# Reading a nanobody interface with GTP pyrophosphokinase

The target is a bacterial GTP pyrophosphokinase, possibly a single domain of it, and the binder is a nanobody of 116 residues.

Target sequence: MRTLEDAIALAVEAHRGQRDKAGQPYILHPLRLMLKLETEEERTVAILHDVVEDTPWTIERLREQGYAEPVLRALEGLTRRQEESYEAFIERLRPDPLARRVKLADLEDNMDVRRLTQVTAKDMDRLARYRAAWARLKQL

Starting nanobody: EVQLVESGGGLVQPGRSLTLSCAASGFTIIGNIMGWYRQAPGKQRELVAAILRGSTDYADSVKGRFTISRDNAKNSIYLQMNSLRPEDTALYYCAAWDRVTIQYYWGQGTQVTVSS

Predicted complex (target, then binder):
């Protein structure tokens, strides 16, 4: 059975070499999310939440590693599908309390403008979209 | 209670200049993204300019003509609009992202009309 430490190690290796828009190691984002959450299950989903979307890992490979079905269900919900609108993605994950709680933390981290070194005109539009999604997920 | 109050709109001739102001109350503009949006009749609201600390950016249609600025002491932002064109005619809105409350705030808007 996989531990939180196993998940952290997997995420670090899976995201190795990836950078965020500010040029920082991408792994810092899922680490911040993980630290905002409380339960081991929440933290495991948080640290892995972009692994399927942003790396060659798949839900099935994670299942083979021994991650529990609630974790895998939440990760699948947190992975946007091809040709899925952002709004449809939010509505699809919304019924899963674990995915919802992790996505709320994800949105709050993405909306934390203190880490922006520069602003672009599109940042305001992106924040409006993120805020609308955040509000939608808070109202269950 | 957060309020954004725009002022400075009006009717101007093409090629002239206008300065819009937005006074914020109920939160500090320091450390938050502030911006100007506009909505022309029959069109969707579009971002015109954004400012965060010393960083600014603009929509392509206004680059070189418009300048966003802020005055932290007055908790206000401004939009200097030079070389105005008829297509700049719109209702101009001040917008703010308040990172503390996770809120996106809008003013009620001020009308700018550019016409001969």
């Amino acid at each position: 059975m996989r531990t939180l430490e196993d998940a952290i190690a997997l995420a670090v290796e899976a995201h190795r070499g990836q950078r965020d828009k500010a040029g920082q190691p991408y792994i810092l984002h899922p680490l911040r999310l993980m630290l905002k959450l409380e339960t081991e299950e929440e933290r495991t989903v948080a640290i892995l939440h972009d692994v399927v979307e942003d790396t060659p890992w798949t839900i099935e490979r994670l299942r083979e590693q021994g991650y529990a079905e609630p974790v895998l269900r939440a990760l699948e919900g947190l992975t946007r599908r091809q040709e899925e609108s952002y709004e449809a993605f939010i509505e699809r994950l919304r019924p899963d309390p674990l995915a919802r709680r992790v996505k709320l933390a994800d949105l709050e981290d993405n909306m934390d403008v203190r880490r922006l070194t520069q602003v672009t005109a599109k940042d305001m539009d992106r924040l409006a979209r993120y805020r609308a999604a955040w509000a939608r997920l808070k109202q269950l | 209670e957060v309020q954004l109050v725009e002022s400075g709109g009006g009717l101007v001739q093409p090629g002239r200049s206008l300065t819009l102001s937005c006074a914020a109350s109920g939160f500090t503009i320091i450390g938050n993204i502030m911006g100007w949006y506009r909505q022309a009749p029959g069109k969707q609201r579009e971002l015109v300019a954004a400012i965060l600390r010393g960083s600014t950016d603009y929509a392509d249609s206004v680059k070189g003509r418009f300048t966003i600025s802020r005055d932290n002491a007055k908790n206000s932002i401004y939009l200097q609009m030079n070389s105005l064109r008829p297509e700049d005619t719109a209702l101009y809105y001040c917008a703010a992202w308040d990172r503390v409350t996770i809120q996106y705030y809008w003013g009620q808007g001020t009308q700018v009309t550019v016409s001969s």

The target's site combines a helical surface, including M111, V113, R114, A121, M124, L127, A128 and R131, with a loop from L116 to T120. Numbering is sequential along each chain, without an antibody scheme.

All structures and binding effects here are computed and would need experimental confirmation. Each step modifies the best design so far, called the parent.

## CDR2 and neighbouring CDR1

Binder A50 lightly brushes target V119, T120, A121 and M124. Would swapping the parent for the A50K variant improve binding? No, the prediction is a large setback. No reliable bound arrangement emerges, probably because a long, charged lysine cannot fit where alanine sits.

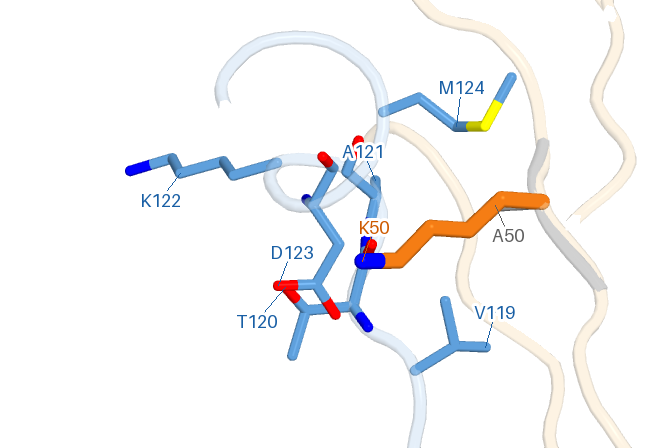
A50K overlaid on the parent's pose near target V119 to M124, with the old side chain gray, the new one orange and target residues blue. Throughout, dashed lines are the polar contacts of just the one model drawn; the description keeps to bonds found in a majority of the models.

Binder D57 lies against target T120 and A121 and hydrogen-bonds to the A121 backbone. How would you characterise the impact of D57Y? The bound state is predicted to be stabilised, and D57Y joins the parent.

Y57 keeps only the A121 contact, while binder Y37 loses its hydrogen bond to target D125 and binder Y104 leaves target M124. These contacts do not explain the gain, though an uncharged ring may be easier to bury than aspartate.

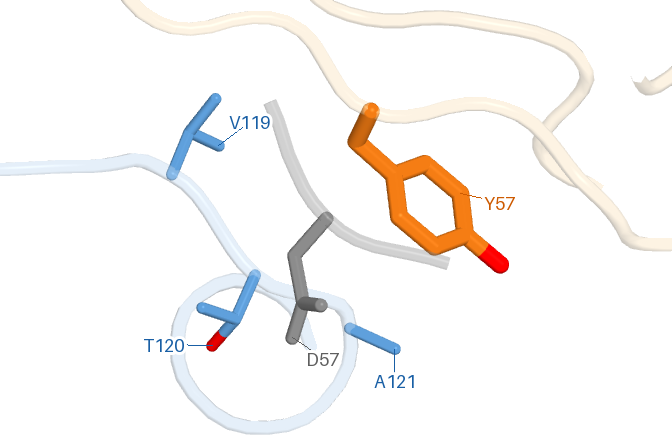
D57Y beside target V119, T120 and A121.

In CDR1, binder I33 rests on target V113 and M124. Is I33R a gain, a loss or neutral for binding? It is a large predicted loss, with no dependable model of the complex. This hydrophobic patch probably cannot accommodate a bulky, charged group.

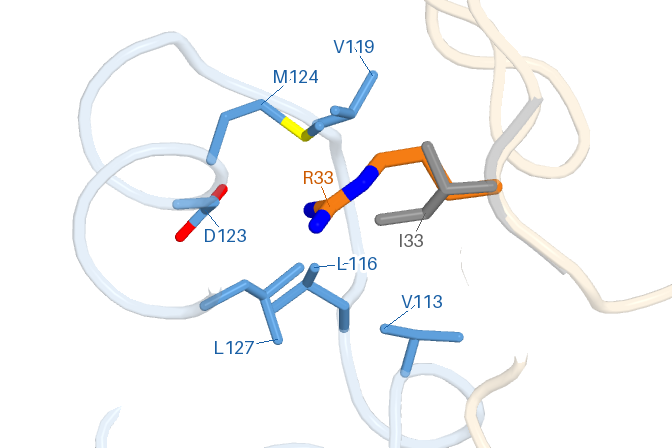
I33R overlaid on the parent's pose near target V113, V119, M124 and L127.

Binder T56 only grazes target V119. What would you anticipate from T56G? A decline is predicted. G56 has no lasting contact, binder S55 loses its hold on target Q118 and the V119 backbone, and binder W97 loses its hydrogen bond to the target M111 backbone. Although binder R53 gains a bond to the target R114 backbone, glycine may leave CDR2 too flexible.

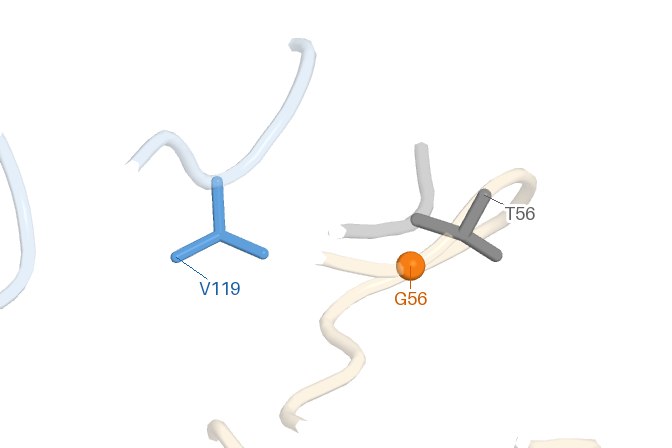
T56G beside target V119.

Binder I51 also makes only glancing contact with target V119. Should I51V be considered a downgrade from the parent? Yes, it is a predicted downgrade. Valine still grazes V119, but the bond from binder W97 to target M111 disappears. The cause is unclear and may involve packing within the nanobody.

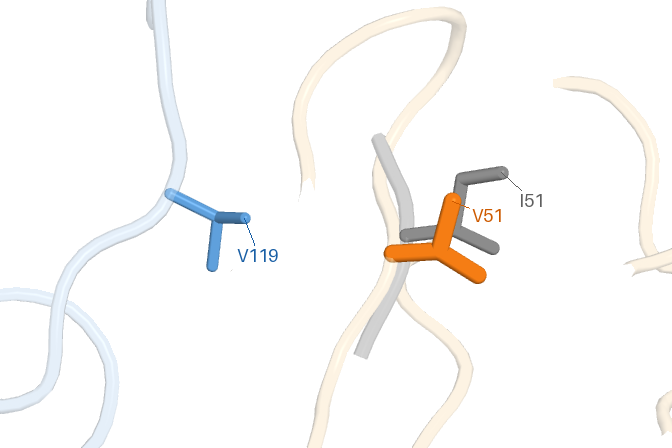
I51V beside target V119.

## CDR3 and the hydrophobic surface

Binder W97 nestles against target M111, V113, L127 and R131 and hydrogen-bonds to the M111 backbone. Would adopting W97M improve on the parent? No, it is a major computed setback, leaving no convincing bound structure. Methionine is hydrophobic, but probably cannot replace the broad surface of tryptophan's ring.

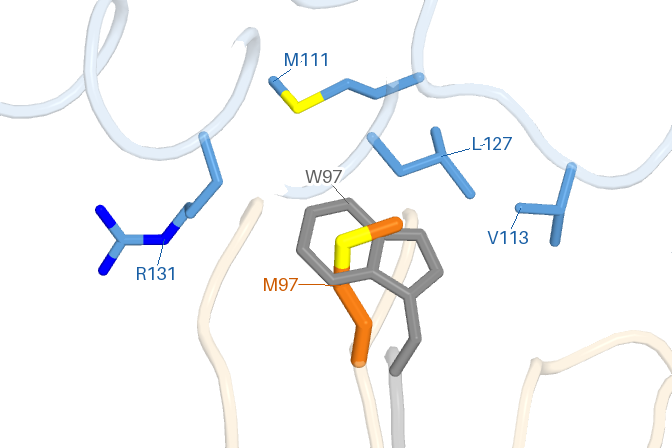
W97M among target M111, V113, L127 and R131.

The next step replaces the same tryptophan, with the same contacts, by aspartate. What does W97D do to the bound state? It is predicted to destabilise it severely, and again the nanobody finds no clear placement. Aspartate likely leaves a gap while bringing charge to a largely nonpolar surface.

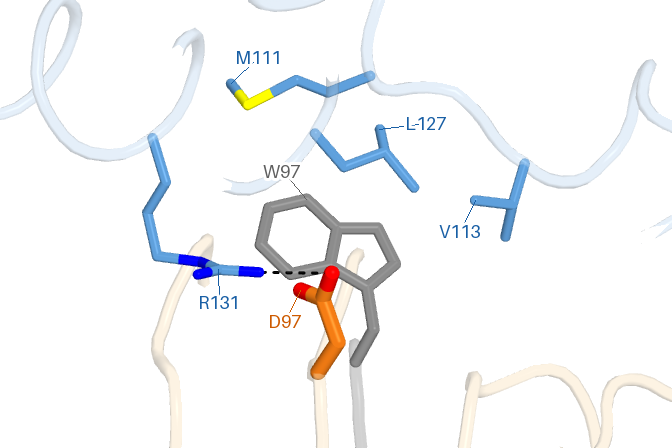
W97D among target M111, V113, L127 and R131.

Binder I33 touches target V113 and M124, while binder L52 touches target V113, L116 and V119. Would you label I33L with L52F a gain, a loss or neutral? The pair is a large predicted loss, without a trustworthy complex. Both substitutions remain hydrophobic, which suggests a problem of shape, but this step cannot separate their effects.

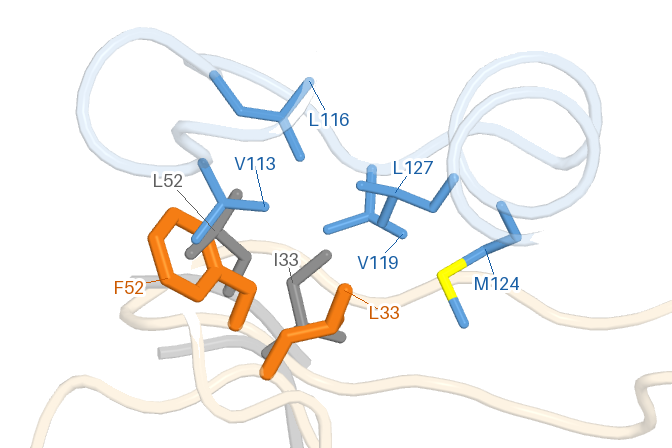
I33L and L52F near target V113, L116, V119, M124 and L127.

In the parent, binder Y104 leans on target R131. If you tried Y104V, what would you expect? The prediction is a steep decline, with no well-defined binding mode. Valine may be too short to reach the target helix.

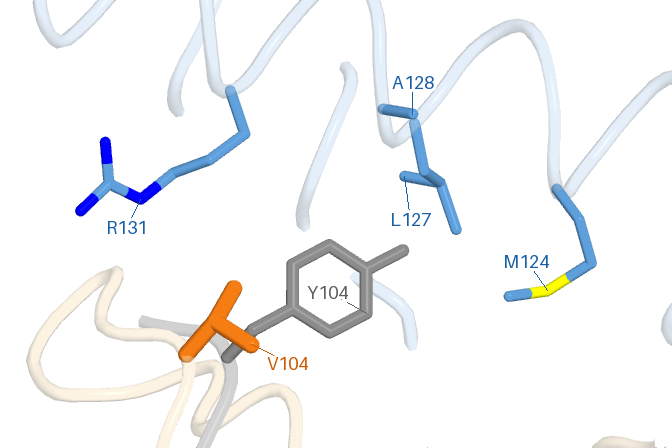
Y104V near target M124, L127, A128 and R131.

## Around the target loop

Binder I33 and L52 share target V113, with I33 also reaching M124 and L52 reaching L116 and V119. Is I33L with L52Y a downgrade? Yes, predicted binding falls.

L33 keeps isoleucine's contacts, and Y52 keeps leucine's while adding hydrogen bonds to the target V113 and R114 backbones. However, binder R99 leaves target V113, and binder Q103 loses its bond to target R131. This variant differs from the L52F pair only by a hydroxyl, so the added bonds may explain its milder loss.

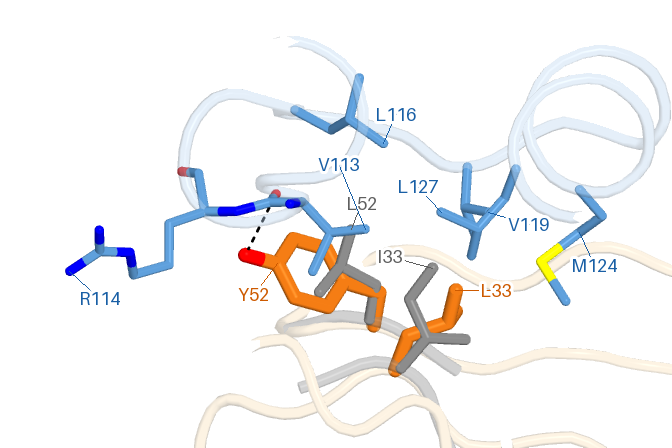
I33L and L52Y near target V113, R114, L116, V119 and M124.

Binder T56 skims target V119, and binder Y57 sits against target A121. Would T56Y with Y57F improve on the parent? No, it is computed to be a lateral change, and the parent stays. Y56 remains marginal, F57 adds contact with V119, and binder W97 loses its bond to target M111. The hydroxyl at binder position 57 may be dispensable, although the substitutions could offset each other.

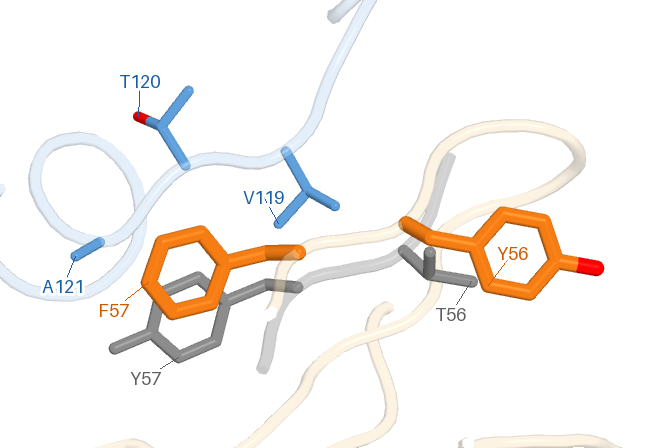
T56Y and Y57F beside target V119, T120 and A121.

## CDR3 along the target helix

Binder Y104 still meets target R131. How does Y104F affect the bound state? It is predicted to stabilise it, so Y104F joins D57Y in the parent. F104 lies against target M124, L127 and A128. Given valine's result, the position seems to favor an aromatic ring, which may settle into this nonpolar patch more easily without a hydroxyl.

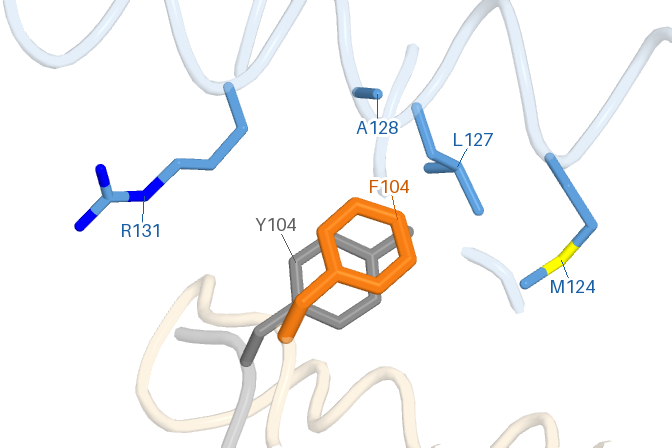
Y104F near target M124, L127, A128 and R131.

Binder W97 covers target M111, V113, L127 and R131, while binder Q103 now scarcely reaches R131. Is W97L with Q103W a gain, a loss or neutral? It is a large predicted loss, yielding no credible docked structure. Neither substitution is isolated, but the other replacements of W97 make its removal the likelier cause.

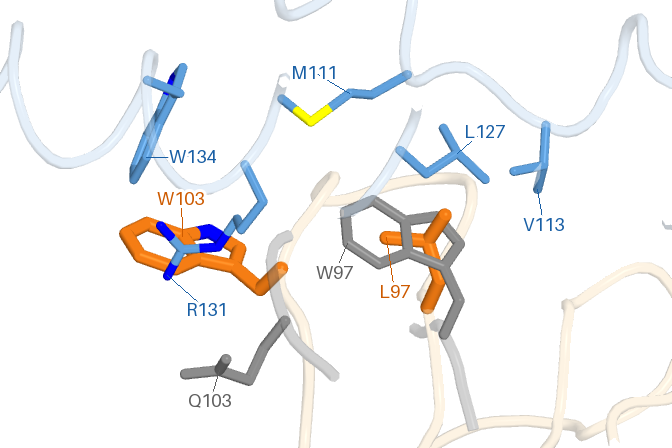
W97L and Q103W near target M111, V113, L127, R131 and W134.

## The rim of the interface

Binder I30 in CDR1 and D98 in CDR3 make no consistent contact with the target. What would you anticipate from I30S with D98V? An improvement is predicted, and both enter the parent. Neither new residue engages the target steadily, so contacts do not explain the result. Either substitution, or both, might influence loop shape.

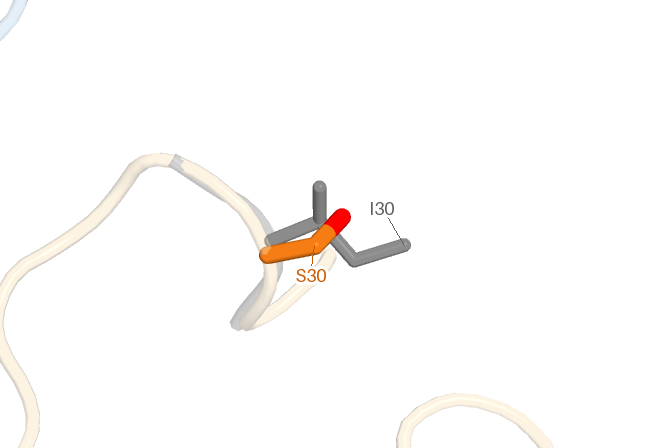
I30S, with no target residue close enough to be drawn.

Binder S55 touches target Q118 and hydrogen-bonds to the V119 backbone. Should S55Y count as a downgrade? No, it is essentially a lateral move in the prediction, and it is not carried forward. Y55 gives up the bond and rests on target T117 and Q118, while binder L52 picks up target V113. The added packing may balance the lost bond.

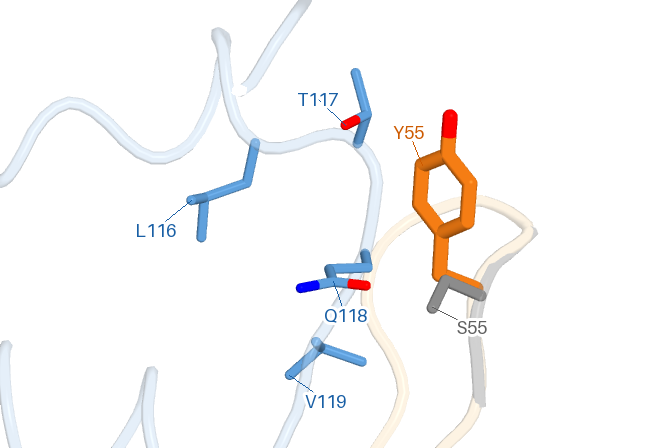
S55Y beside target L116, T117, Q118 and V119.

Binder G31 brushes target V113, and binder R99 lies against target R114 despite their shared positive charge. Would swapping the parent for G31E with R99G improve binding? No, it is a large predicted setback.

E31 only grazes target V113, as G99 does M111 and V113. Binder R53 loses its contact with R114 and its bond to the V113 backbone, and binder L47 leaves target A121. Arginine's packing may outweigh its repulsion, or adding and removing glycines may disturb the loops; the pair leaves this unresolved.

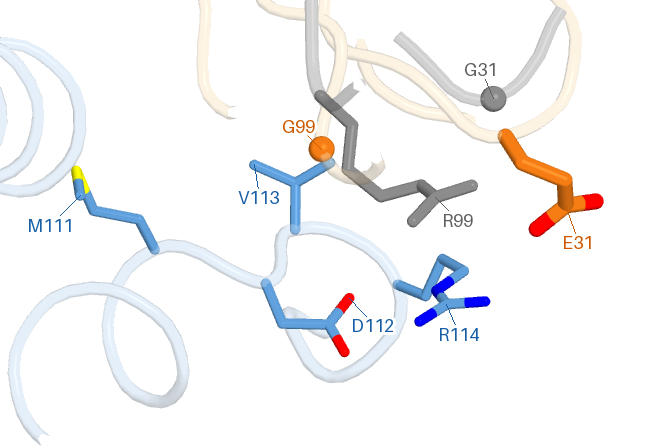
G31E and R99G near target M111, D112, V113 and R114.

## The whole interface

The best design carries I30S, D57Y, D98V and Y104F. Its predicted binding is far better than the start's, and its interface is modelled with confidence.

Final nanobody: EVQLVESGGGLVQPGRSLTLSCAASGFTISGNIMGWYRQAPGKQRELVAAILRGSTYYADSVKGRFTISRDNAKNSIYLQMNSLRPEDTALYYCAAWVRVTIQFYWGQGTQVTVSS

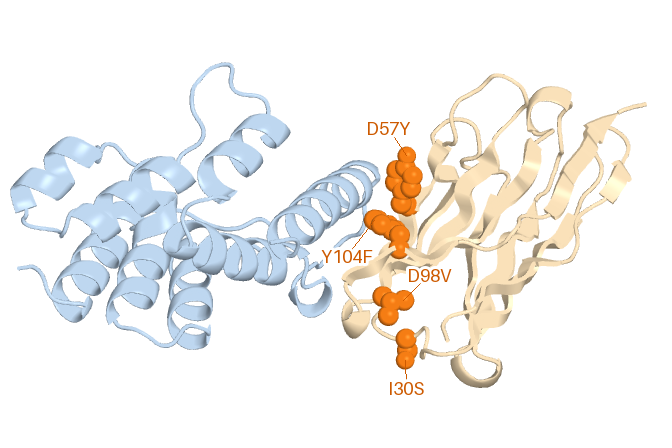
The final complex, with the target pale blue, the binder pale orange and side chains that differ from the start as orange spheres.

The predictions favor closely fitting hydrophobic side chains over the target's nonpolar surface. Binder position 97 prefers tryptophan against target M111, V113, L127 and R131. Position 104 prefers phenylalanine against target M124, L127 and A128, and position 57 an aromatic ring near target A121. Binder I33 and L52 cover the patch around target V113 and V119, while L47, R53 and I102 supply further contacts but remain untested.

Around these, the predictions favor a binder with a small A50, isoleucine at 51, and S30 together with V98, while position 55 accepts serine or tyrosine. They argue against long, positively charged side chains at 33 or 50, smaller residues at 97, valine at 104, glycine at 56, an aromatic residue at 52 paired with L33, and G31E combined with R99G.